Student: The target is a DUF4351 domain-containing protein from Nocardia: MEKSPNATNDLFSLFTYISKVSETNARNLGRVVDQLGPLAKEIAITTAEQLRAEGEAKTLLRQLALKFGPLPDEVVDRIHAGDSAELETWAERVLTATTLDEFFA

The starting design is an 89-residue minibinder: SSRRERARRMFGRMGDLQAQILMLLAEANADELLGAEEPDDRLLRDNEGFRDYLDRQARRARDPERREMLEVARDILDEALERYRRRFA

Structure prediction before any mutation:
Amino acid sequence: MEKSPNATNDLFSLFTYISKVSETNARNLGRVVDQLGPLAKEIAITTAEQLRAEGEAKTLLRQLALKFGPLPDEVVDRIHAGDSAELETWAERVLTATTLDEFFA
Amino acid sequence: SSRRERARRMFGRMGDLQAQILMLLAEANADELLGAEEPDDRLLRDNEGFRDYLDRQARRARDPERREMLEVARDILDEALERYRRRFA
Repeated sequence: MEKSPNATNDLFSLFTYISKVSETNARNLGRVVDQLGPLAKEIAITTAEQLRAEGEAKTLLRQLALKFGPLPDEVVDRIHAGDSAELETWAERVLTATTLDEFFA
Repeated sequence: SSRRERARRMFGRMGDLQAQILMLLAEANADELLGAEEPDDRLLRDNEGFRDYLDRQARRARDPERREMLEVARDILDEALERYRRRFA
């Protein structure tokens, strides 16, 4: 992000803001993205996938905290860094793991 | 309108995808406000919030061209909001 400062992060922040605070803007965003072209559409799709993964990570962290108590920052960071396959695996393991070590094994 | 035409010229000169999206959103939202057939409190509240968001982003922008773009987008919404309020107030 340092070479091209905040272009992707700025877009992610915009889509996050729009999704959270304005039904009108969320509705119109789809139409606007259609006007931009293939590169902008690809970025919008990737951002939507990232927002979904972030929501899945938050749900998982809530479940882990309920089951195991306050989580170390390392655990929180690791869950947020998870890709789709990791998050899916961890979502299954939270049901059966009895310790954090078992959860991450 | 000449404001939209000026905004489009600025749009074509900017490589900032966020600013491009914000300008297009401001235009789409302004069209929706001006085309409303009856009062819509959600439409009004959403666009008052979006106008404030554009103003904050303009104030934080260090690049003068980006700042001007965001100010134009804000002004497009301000004009549409003013006309909307006059119509339904």

Where do they meet?

Tutor: Along a mostly helical surface. The binder's second helix lays Leu17, Ile21, Leu24 and Leu25 against a hydrophobic patch including target Leu14, Val32, Leu36 and Ile43. Binder Asn29, Glu32 and, on the third helix, Arg42 and Asp46 make polar contacts between target Ser22 and Asn28. All structures and binding effects here come from computation, with nothing measured.

Student: Binder Leu17 rests on target Ile43, and binder Ile21 on target Leu14, Phe15 and Leu36. True or false: p.Leu17Asn with p.Ile21Met would cost some binding.

Tutor: True, binding is predicted to fall, and no reliable pose emerges. Polar asparagine and flexible methionine may suit this greasy patch less well. The starting design remains the current lead.

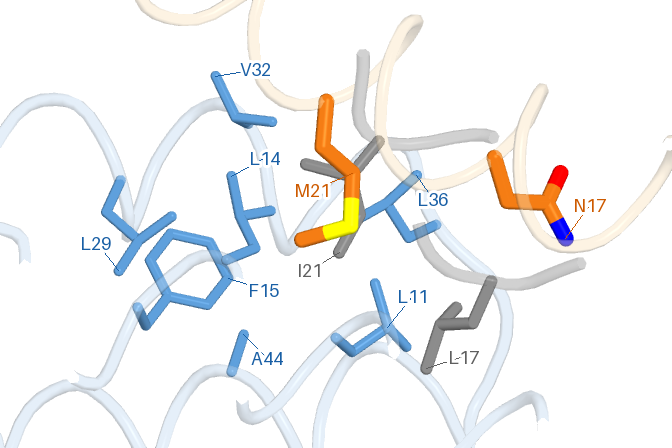
p.Ile21Met and p.Leu17Asn near target Leu14, Phe15 and Leu36, with old side chains gray, new ones orange and target residues blue. Each close-up shows one of several predicted models, with close polar atoms joined by dashes; the text goes by what most predictions agree on, which may be fewer bonds.

Student: Binder Ala28 touches target Asn28, Gly49 grazes target Tyr17, Phe50 meets target Asn25, and Tyr53 meets target Leu14 and Tyr17. Assume p.Ala28Leu, p.Gly49Phe, p.Phe50Tyr and p.Tyr53Phe are introduced. Is binding predicted to drop?

Tutor: No, it's predicted to rise sharply, and this candidate becomes the current lead. The binder shifts position. Its Phe49 covers target Val21, Ser22, Leu51, Glu54 and Gly55, and its Phe53 lies on target Gln50, Leu51 and Glu54. Binder Tyr50 adds target Leu51, Leu28 adds target Arg31, and Gln18 leaves target Asp10 for Ile43, Thr47 and Gln50. Burying target Leu51 under aromatic rings plausibly helps, though no substitution can be credited alone.

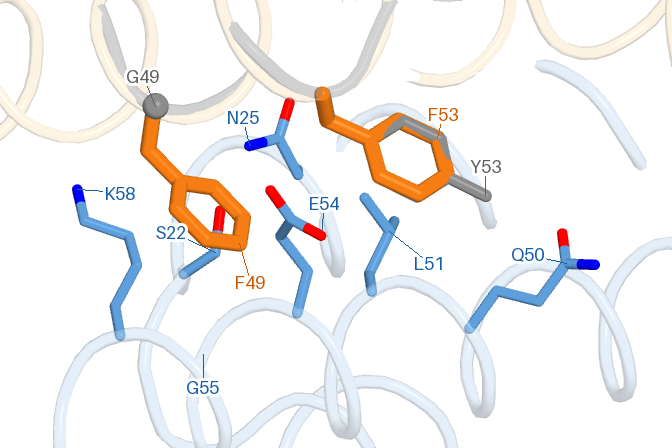
p.Gly49Phe and p.Tyr53Phe, superimposed near target Gln50, Leu51 and Glu54.

Student: Binder Leu24 sits against target Val32 and Leu36, and binder Phe53 against target Gln50, Leu51 and Glu54. True or false: p.Leu24Phe with p.Phe53Ser strengthens binding.

Tutor: False; predicted binding gets much weaker, with no trustworthy pose. Serine cannot cover what a ring does, and phenylalanine may crowd position 24.

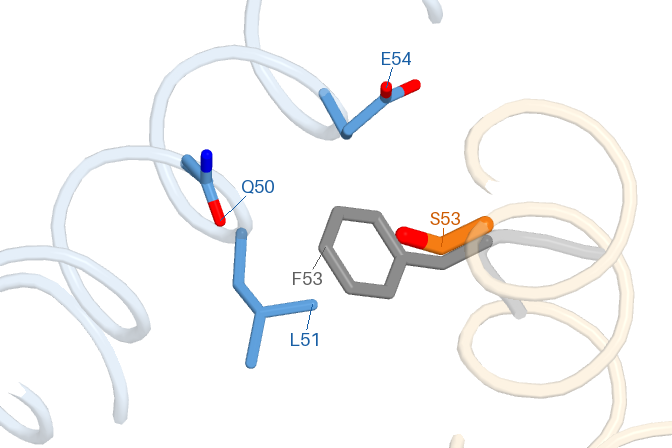
p.Phe53Ser beside target Gln50, Leu51 and Glu54.

Student: Binder Gln18 touches target Ile43 and hydrogen-bonds to Thr47 and Gln50, while binder Tyr50 contacts target Asn25 and Leu51. How do p.Gln18Ser and p.Tyr50Leu affect recognition?

Tutor: Predicted recognition suffers badly. Binder Ser18 only brushes target Ile43 and Thr47, and Leu50 keeps only target Asn25. Binder Phe49 also loses target Leu51, and Leu17 loses target Ala40. The shorter side chains probably fail to reach their partners.

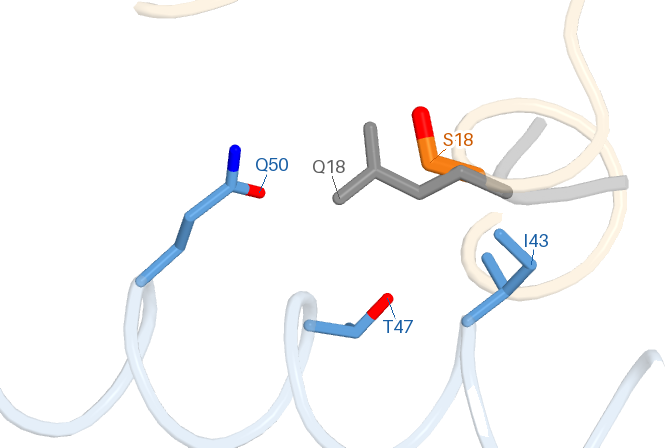
p.Gln18Ser beside target Ile43, Thr47 and Gln50.

Student: Binder Gln18 and Leu24 keep those contacts in the current lead, Ile21 nestles against target Val32, Ile43 and Ala44, and Arg42 skims target Glu23 and Thr24. Do p.Gln18Tyr, p.Ile21Trp, p.Leu24Trp and p.Arg42Gln together weaken or strengthen association?

Tutor: They are predicted to weaken it greatly, leaving the pose uncertain. So many large rings on one helix face may hold it off the target.

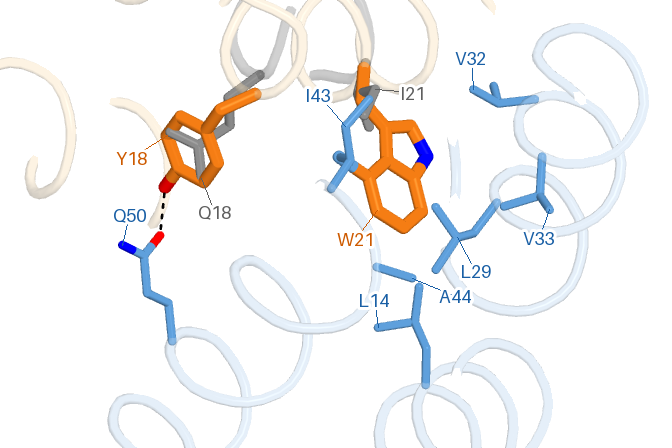
p.Ile21Trp and p.Gln18Tyr near target Val32, Ile43, Ala44 and Gln50.

Student: Binder Asp46 touches target Ser22 and hydrogen-bonds to Thr24 and, through its own backbone, Asn25. Binder Leu24 touches target Val32 and Leu36. True or false: p.Leu24Phe with p.Asp46Asn would cost binding.

Tutor: True, a large loss is predicted, with no dependable pose. Asparagine swaps a charged hydrogen-bond acceptor for a neutral amide, which may hold target Thr24 less well. But p.Leu24Phe now appears in two poor candidates and could be responsible.

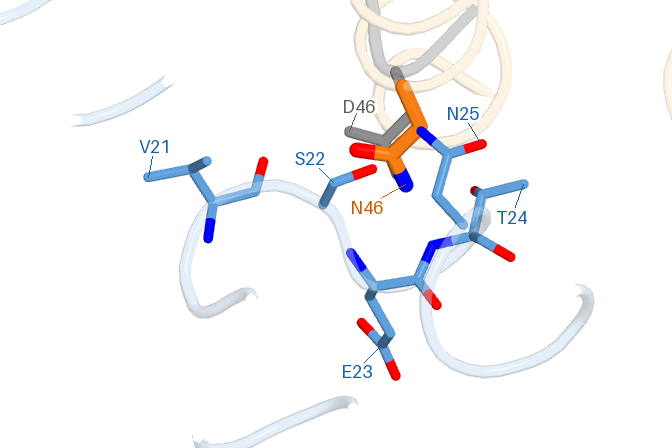
p.Asp46Asn, superimposed near target Ser22, Thr24 and Asn25.

Student: Binder Gly12 has no lasting target contact, unlike Leu24 on target Val32 and Leu36. Assume p.Gly12Pro and p.Leu24Lys are introduced. Is binding predicted to drop?

Tutor: No, it's predicted to rise, making this the current lead. Binder Lys24 still touches both target residues, and Pro12 stays off the interface. Lysine's hydrocarbon stem can pack while its charge reaches water, but the unchanged contacts don't explain the gain.

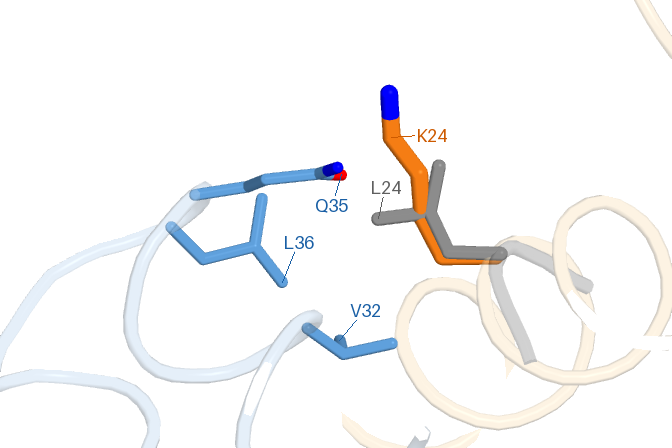
p.Leu24Lys beside target Val32, Gln35 and Leu36.

Student: Binder Tyr50 and Phe53 share target Leu51, with Asn25 under the former and Gln50 and Glu54 under the latter. True or false: p.Tyr50Asn with p.Phe53Asp strengthens binding.

Tutor: False; modelled binding is far weaker, and the binder finds no convincing position. Small polar groups would uncover target Leu51, and aspartate may repel target Glu54.

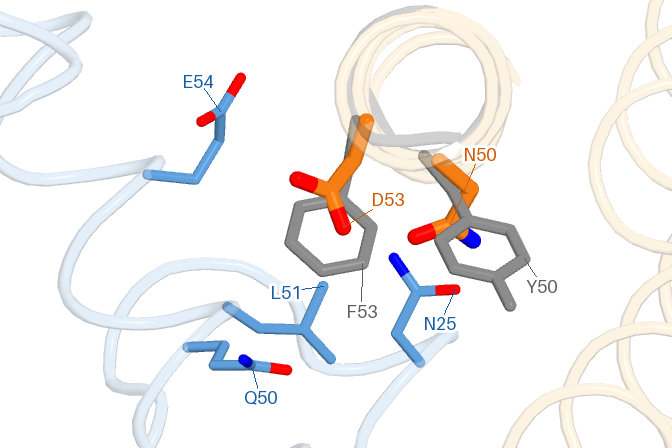
p.Phe53Asp and p.Tyr50Asn, superimposed near target Asn25, Leu51 and Glu54.

Student: Binder Arg42 now forms a salt bridge with target Glu23, and binder Phe53 still covers target Gln50, Leu51 and Glu54. Could you help me understand how p.Arg42Pro with p.Phe53Leu affects recognition?

Tutor: It suffers heavily in the prediction, which settles on no pose. Proline removes the charge and may distort the third helix, so we can't tell whether leucine alone would serve at 53.

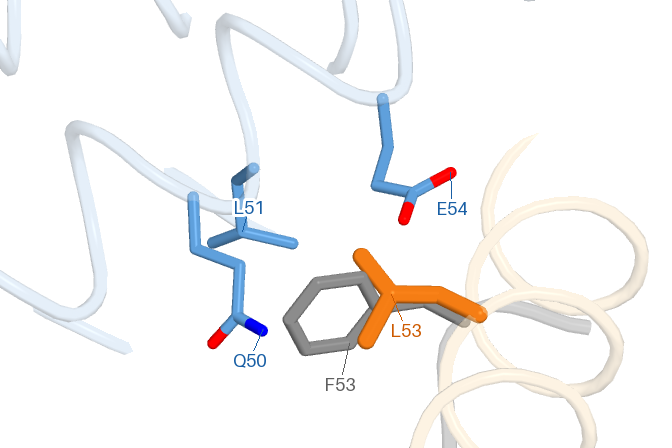
p.Phe53Leu beside target Gln50, Leu51 and Glu54.

Student: Binder Gln18 contacts target Ile43, Thr47 and Gln50, while binder Met23 has no steady partner. Does p.Gln18His with p.Met23Tyr weaken or strengthen association?

Tutor: It is predicted to strengthen it, and this becomes the current lead. Binder His18 keeps target Ile43 and the Gln50 hydrogen bond, though not the one to Thr47. Binder Tyr23 makes no stable contact, but Leu28 gains target Val32 and Arg60 gains target His80. Histidine may combine packing and hydrogen bonding well here, although either substitution could be responsible.

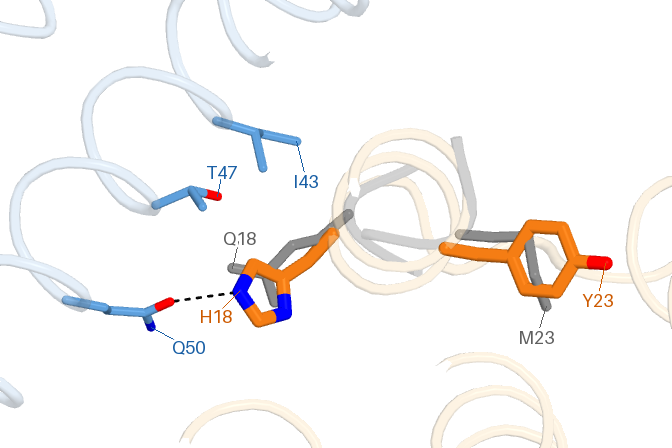
p.Gln18His and p.Met23Tyr, with target Ile43, Thr47 and Gln50.

Student: Binder Ile21 contacts target Val32, Ala40, Ile43 and Ala44, and Leu28 contacts target Asn28, Arg31 and Val32. Binder Phe53 lies over target Leu51, and Arg56 pairs with target Glu54 and His80. True or false: p.Ile21Gly, p.Leu28Gln, p.Phe53His and p.Arg56Tyr would cost binding.

Tutor: True, the computed loss is severe, with no reliable pose. Glycine probably leaves a cavity, while the others reduce hydrophobic surface or remove a salt bridge.

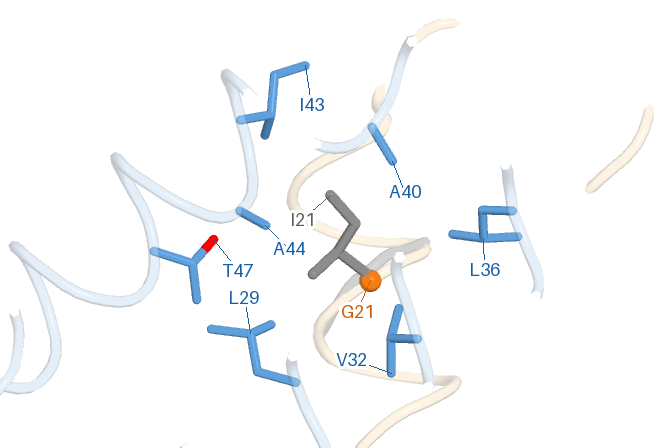
p.Ile21Gly, superimposed near target Val32, Ala40, Ile43 and Ala44.

Student: Binder His18 touches target Ile43 and Gln50, beside binder Ile21 in its hydrophobic hollow. Assume p.His18Ala and p.Ile21Phe are introduced. Is binding predicted to drop?

Tutor: Yes, steeply, and the pose is unresolved. Alanine's side chain cannot hydrogen-bond to target Gln50, and phenylalanine may overfill the hollow.

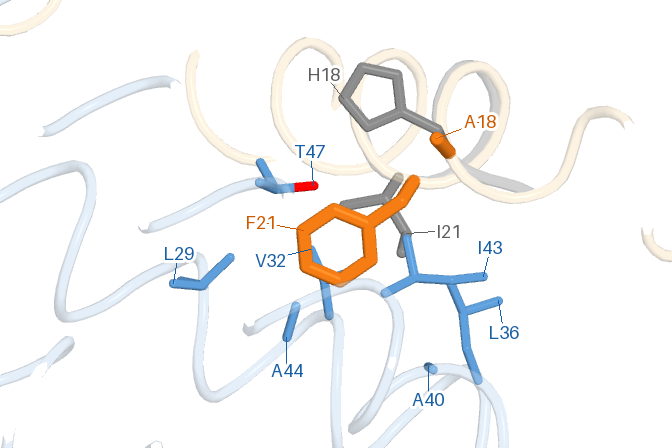
p.Ile21Phe and p.His18Ala near target Val32, Ile43 and Ala44.

Student: Binder Leu28 packs against target Asn28, Arg31 and Val32. Binder Asn29 bonds to target Asn25 and Asn28, Glu32 to target Arg27 and Asn28, and Asp46 to target Ser22, Thr24 and Asn25. True or false: p.Leu28Phe, p.Asn29Gln, p.Glu32Asp and p.Asp46Ser strengthen binding.

Tutor: False; predicted binding gets weaker. Binder Phe28, Gln29 and Asp32 keep their partners, and Phe28 and Lys24 even reach target Gln35. But binder Ser46 hardly meets its neighbours, Arg42 loses its salt bridge to target Glu23, and Arg60 loses target His80. Those losses apparently outweigh the additions.

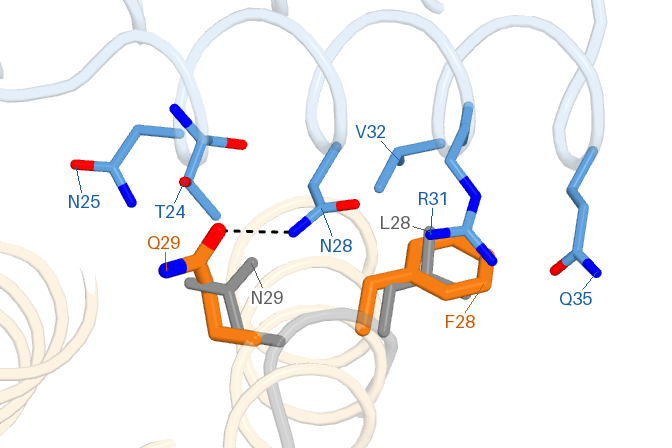
p.Leu28Phe and p.Asn29Gln near target Asn25, Asn28, Arg31 and Gln35.

Student: Binder Leu22 grazes target Thr47, Leu28 lies against target Asn28, Arg31 and Val32, and Glu32 and Arg56 form salt bridges with target Arg27 and Glu54 respectively. What do p.Leu22Ala, p.Leu28Ile, p.Glu32Lys and p.Arg56Ile do to recognition?

Tutor: It is expected to suffer greatly, with no credible pose. Lysine would face the positive target Arg27, and isoleucine cannot pair with Glu54, so charge is a likely cause.

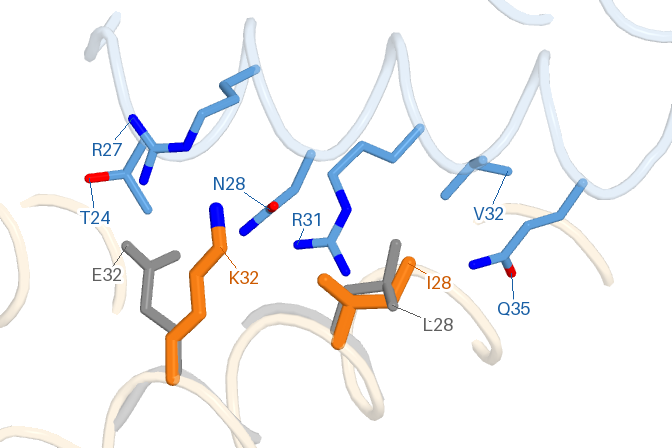
p.Leu28Ile and p.Glu32Lys, superimposed near target Arg27, Asn28 and Arg31.

Student: Neither Gly15, in a binder loop, nor Met69, in its fourth helix, steadily touches the target. Does p.Gly15Asp with p.Met69Phe weaken or strengthen association?

Tutor: Neither, by prediction. The new residues also stay clear of the target, which probably explains it. The current lead stands.

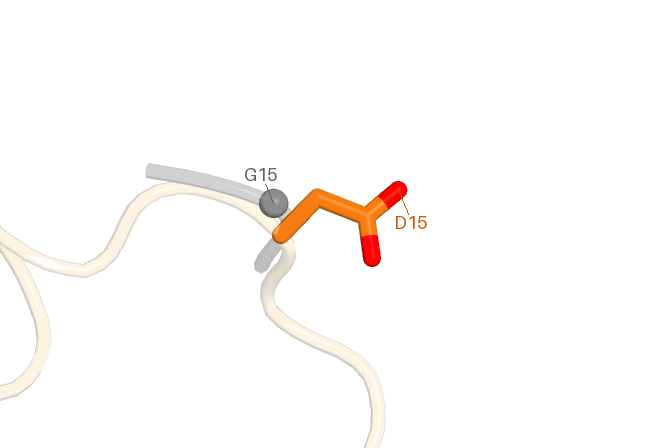
p.Gly15Asp, with no target residue close enough to draw.

Student: Met10 and Ile76, in the binder's first and fourth helices, also lack steady contacts. True or false: p.Met10Leu with p.Ile76Ala would cost binding.

Tutor: False; predicted binding is retained at about the same level. Neither replacement engages the target, and neither is carried forward.

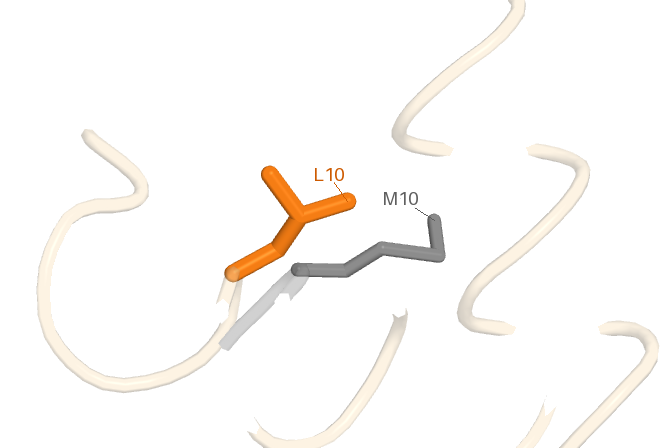
p.Met10Leu, with no target residue in range.

Student: Binder His18 bonds to target Gln50, Ile21 fills the hollow by target Val32 and Ile43, Asp46 holds target Ser22 and Thr24, and Arg56 holds target Glu54 and His80. Assume p.His18Phe, p.Ile21His, p.Asp46Ser and p.Arg56Asn are introduced. Is binding predicted to drop?

Tutor: Yes, by a wide margin, with no firm pose. A polar ring in the hollow and lost polar partnerships elsewhere could all contribute.

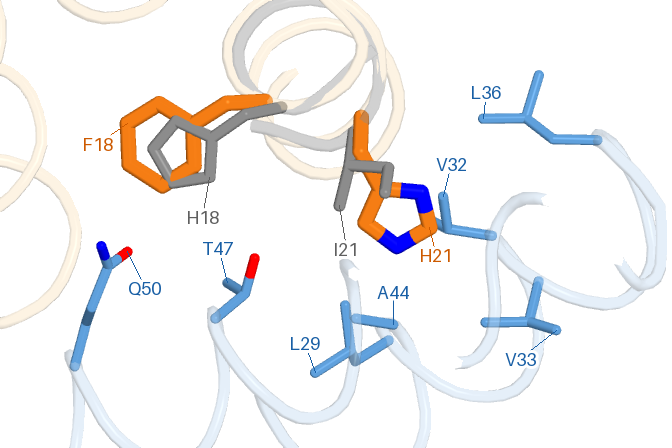
p.Ile21His and p.His18Phe, superimposed near target Val32, Ala44 and Gln50.

Student: Which design comes out best?

Tutor: The one carrying p.Gly12Pro, p.Gln18His, p.Met23Tyr, p.Leu24Lys, p.Ala28Leu, p.Gly49Phe, p.Phe50Tyr and p.Tyr53Phe. It is predicted to bind far better than the start, with a confidently modelled interface: SSRRERARRMFPRMGDLHAQILYKLAELNADELLGAEEPDDRLLRDNEFYRDFLDRQARRARDPERREMLEVARDILDEALERYRRRFA

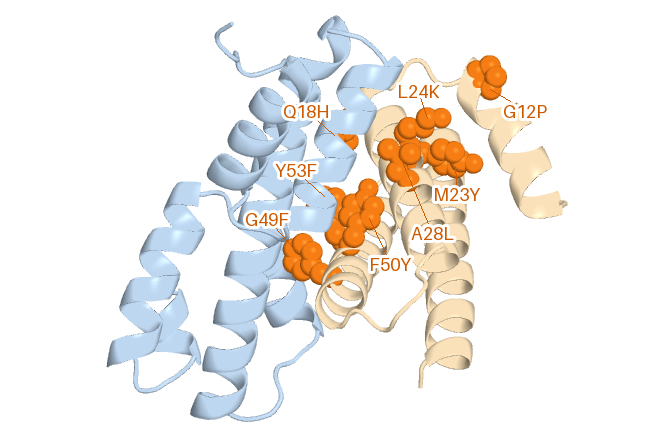
The final complex, with the target pale blue, the binder pale orange and side chains that differ from the start as orange spheres.

Student: So what does this target want from a binder?

Tutor: The predictions favor two packed patches with polar links around them, though substitutions always come in groups, so individual roles are inferred. Binder Leu17, Ile21, Leu25 and Leu28 supply medium-sized aliphatic side chains to the surface around target Val32 and Ile43, with lysine accepted at 24. Binder Phe49, Tyr50 and Phe53 supply aromatic rings around target Leu51.

For the polar links, they favor binder His18 toward target Gln50, an amide at 29 toward target Asn25 and Asn28, and acids at 32 and 46 toward target Arg27 and Ser22 and Thr24 respectively. Binder arginines at 42, 56 and 60 meet target Glu23, Glu54 and His80.

They argue against rings at binder positions 21 and 24, glycine at 21, very small residues at 18, small or polar replacements at 50 and 53, and giving up Asp46 or the matched charges.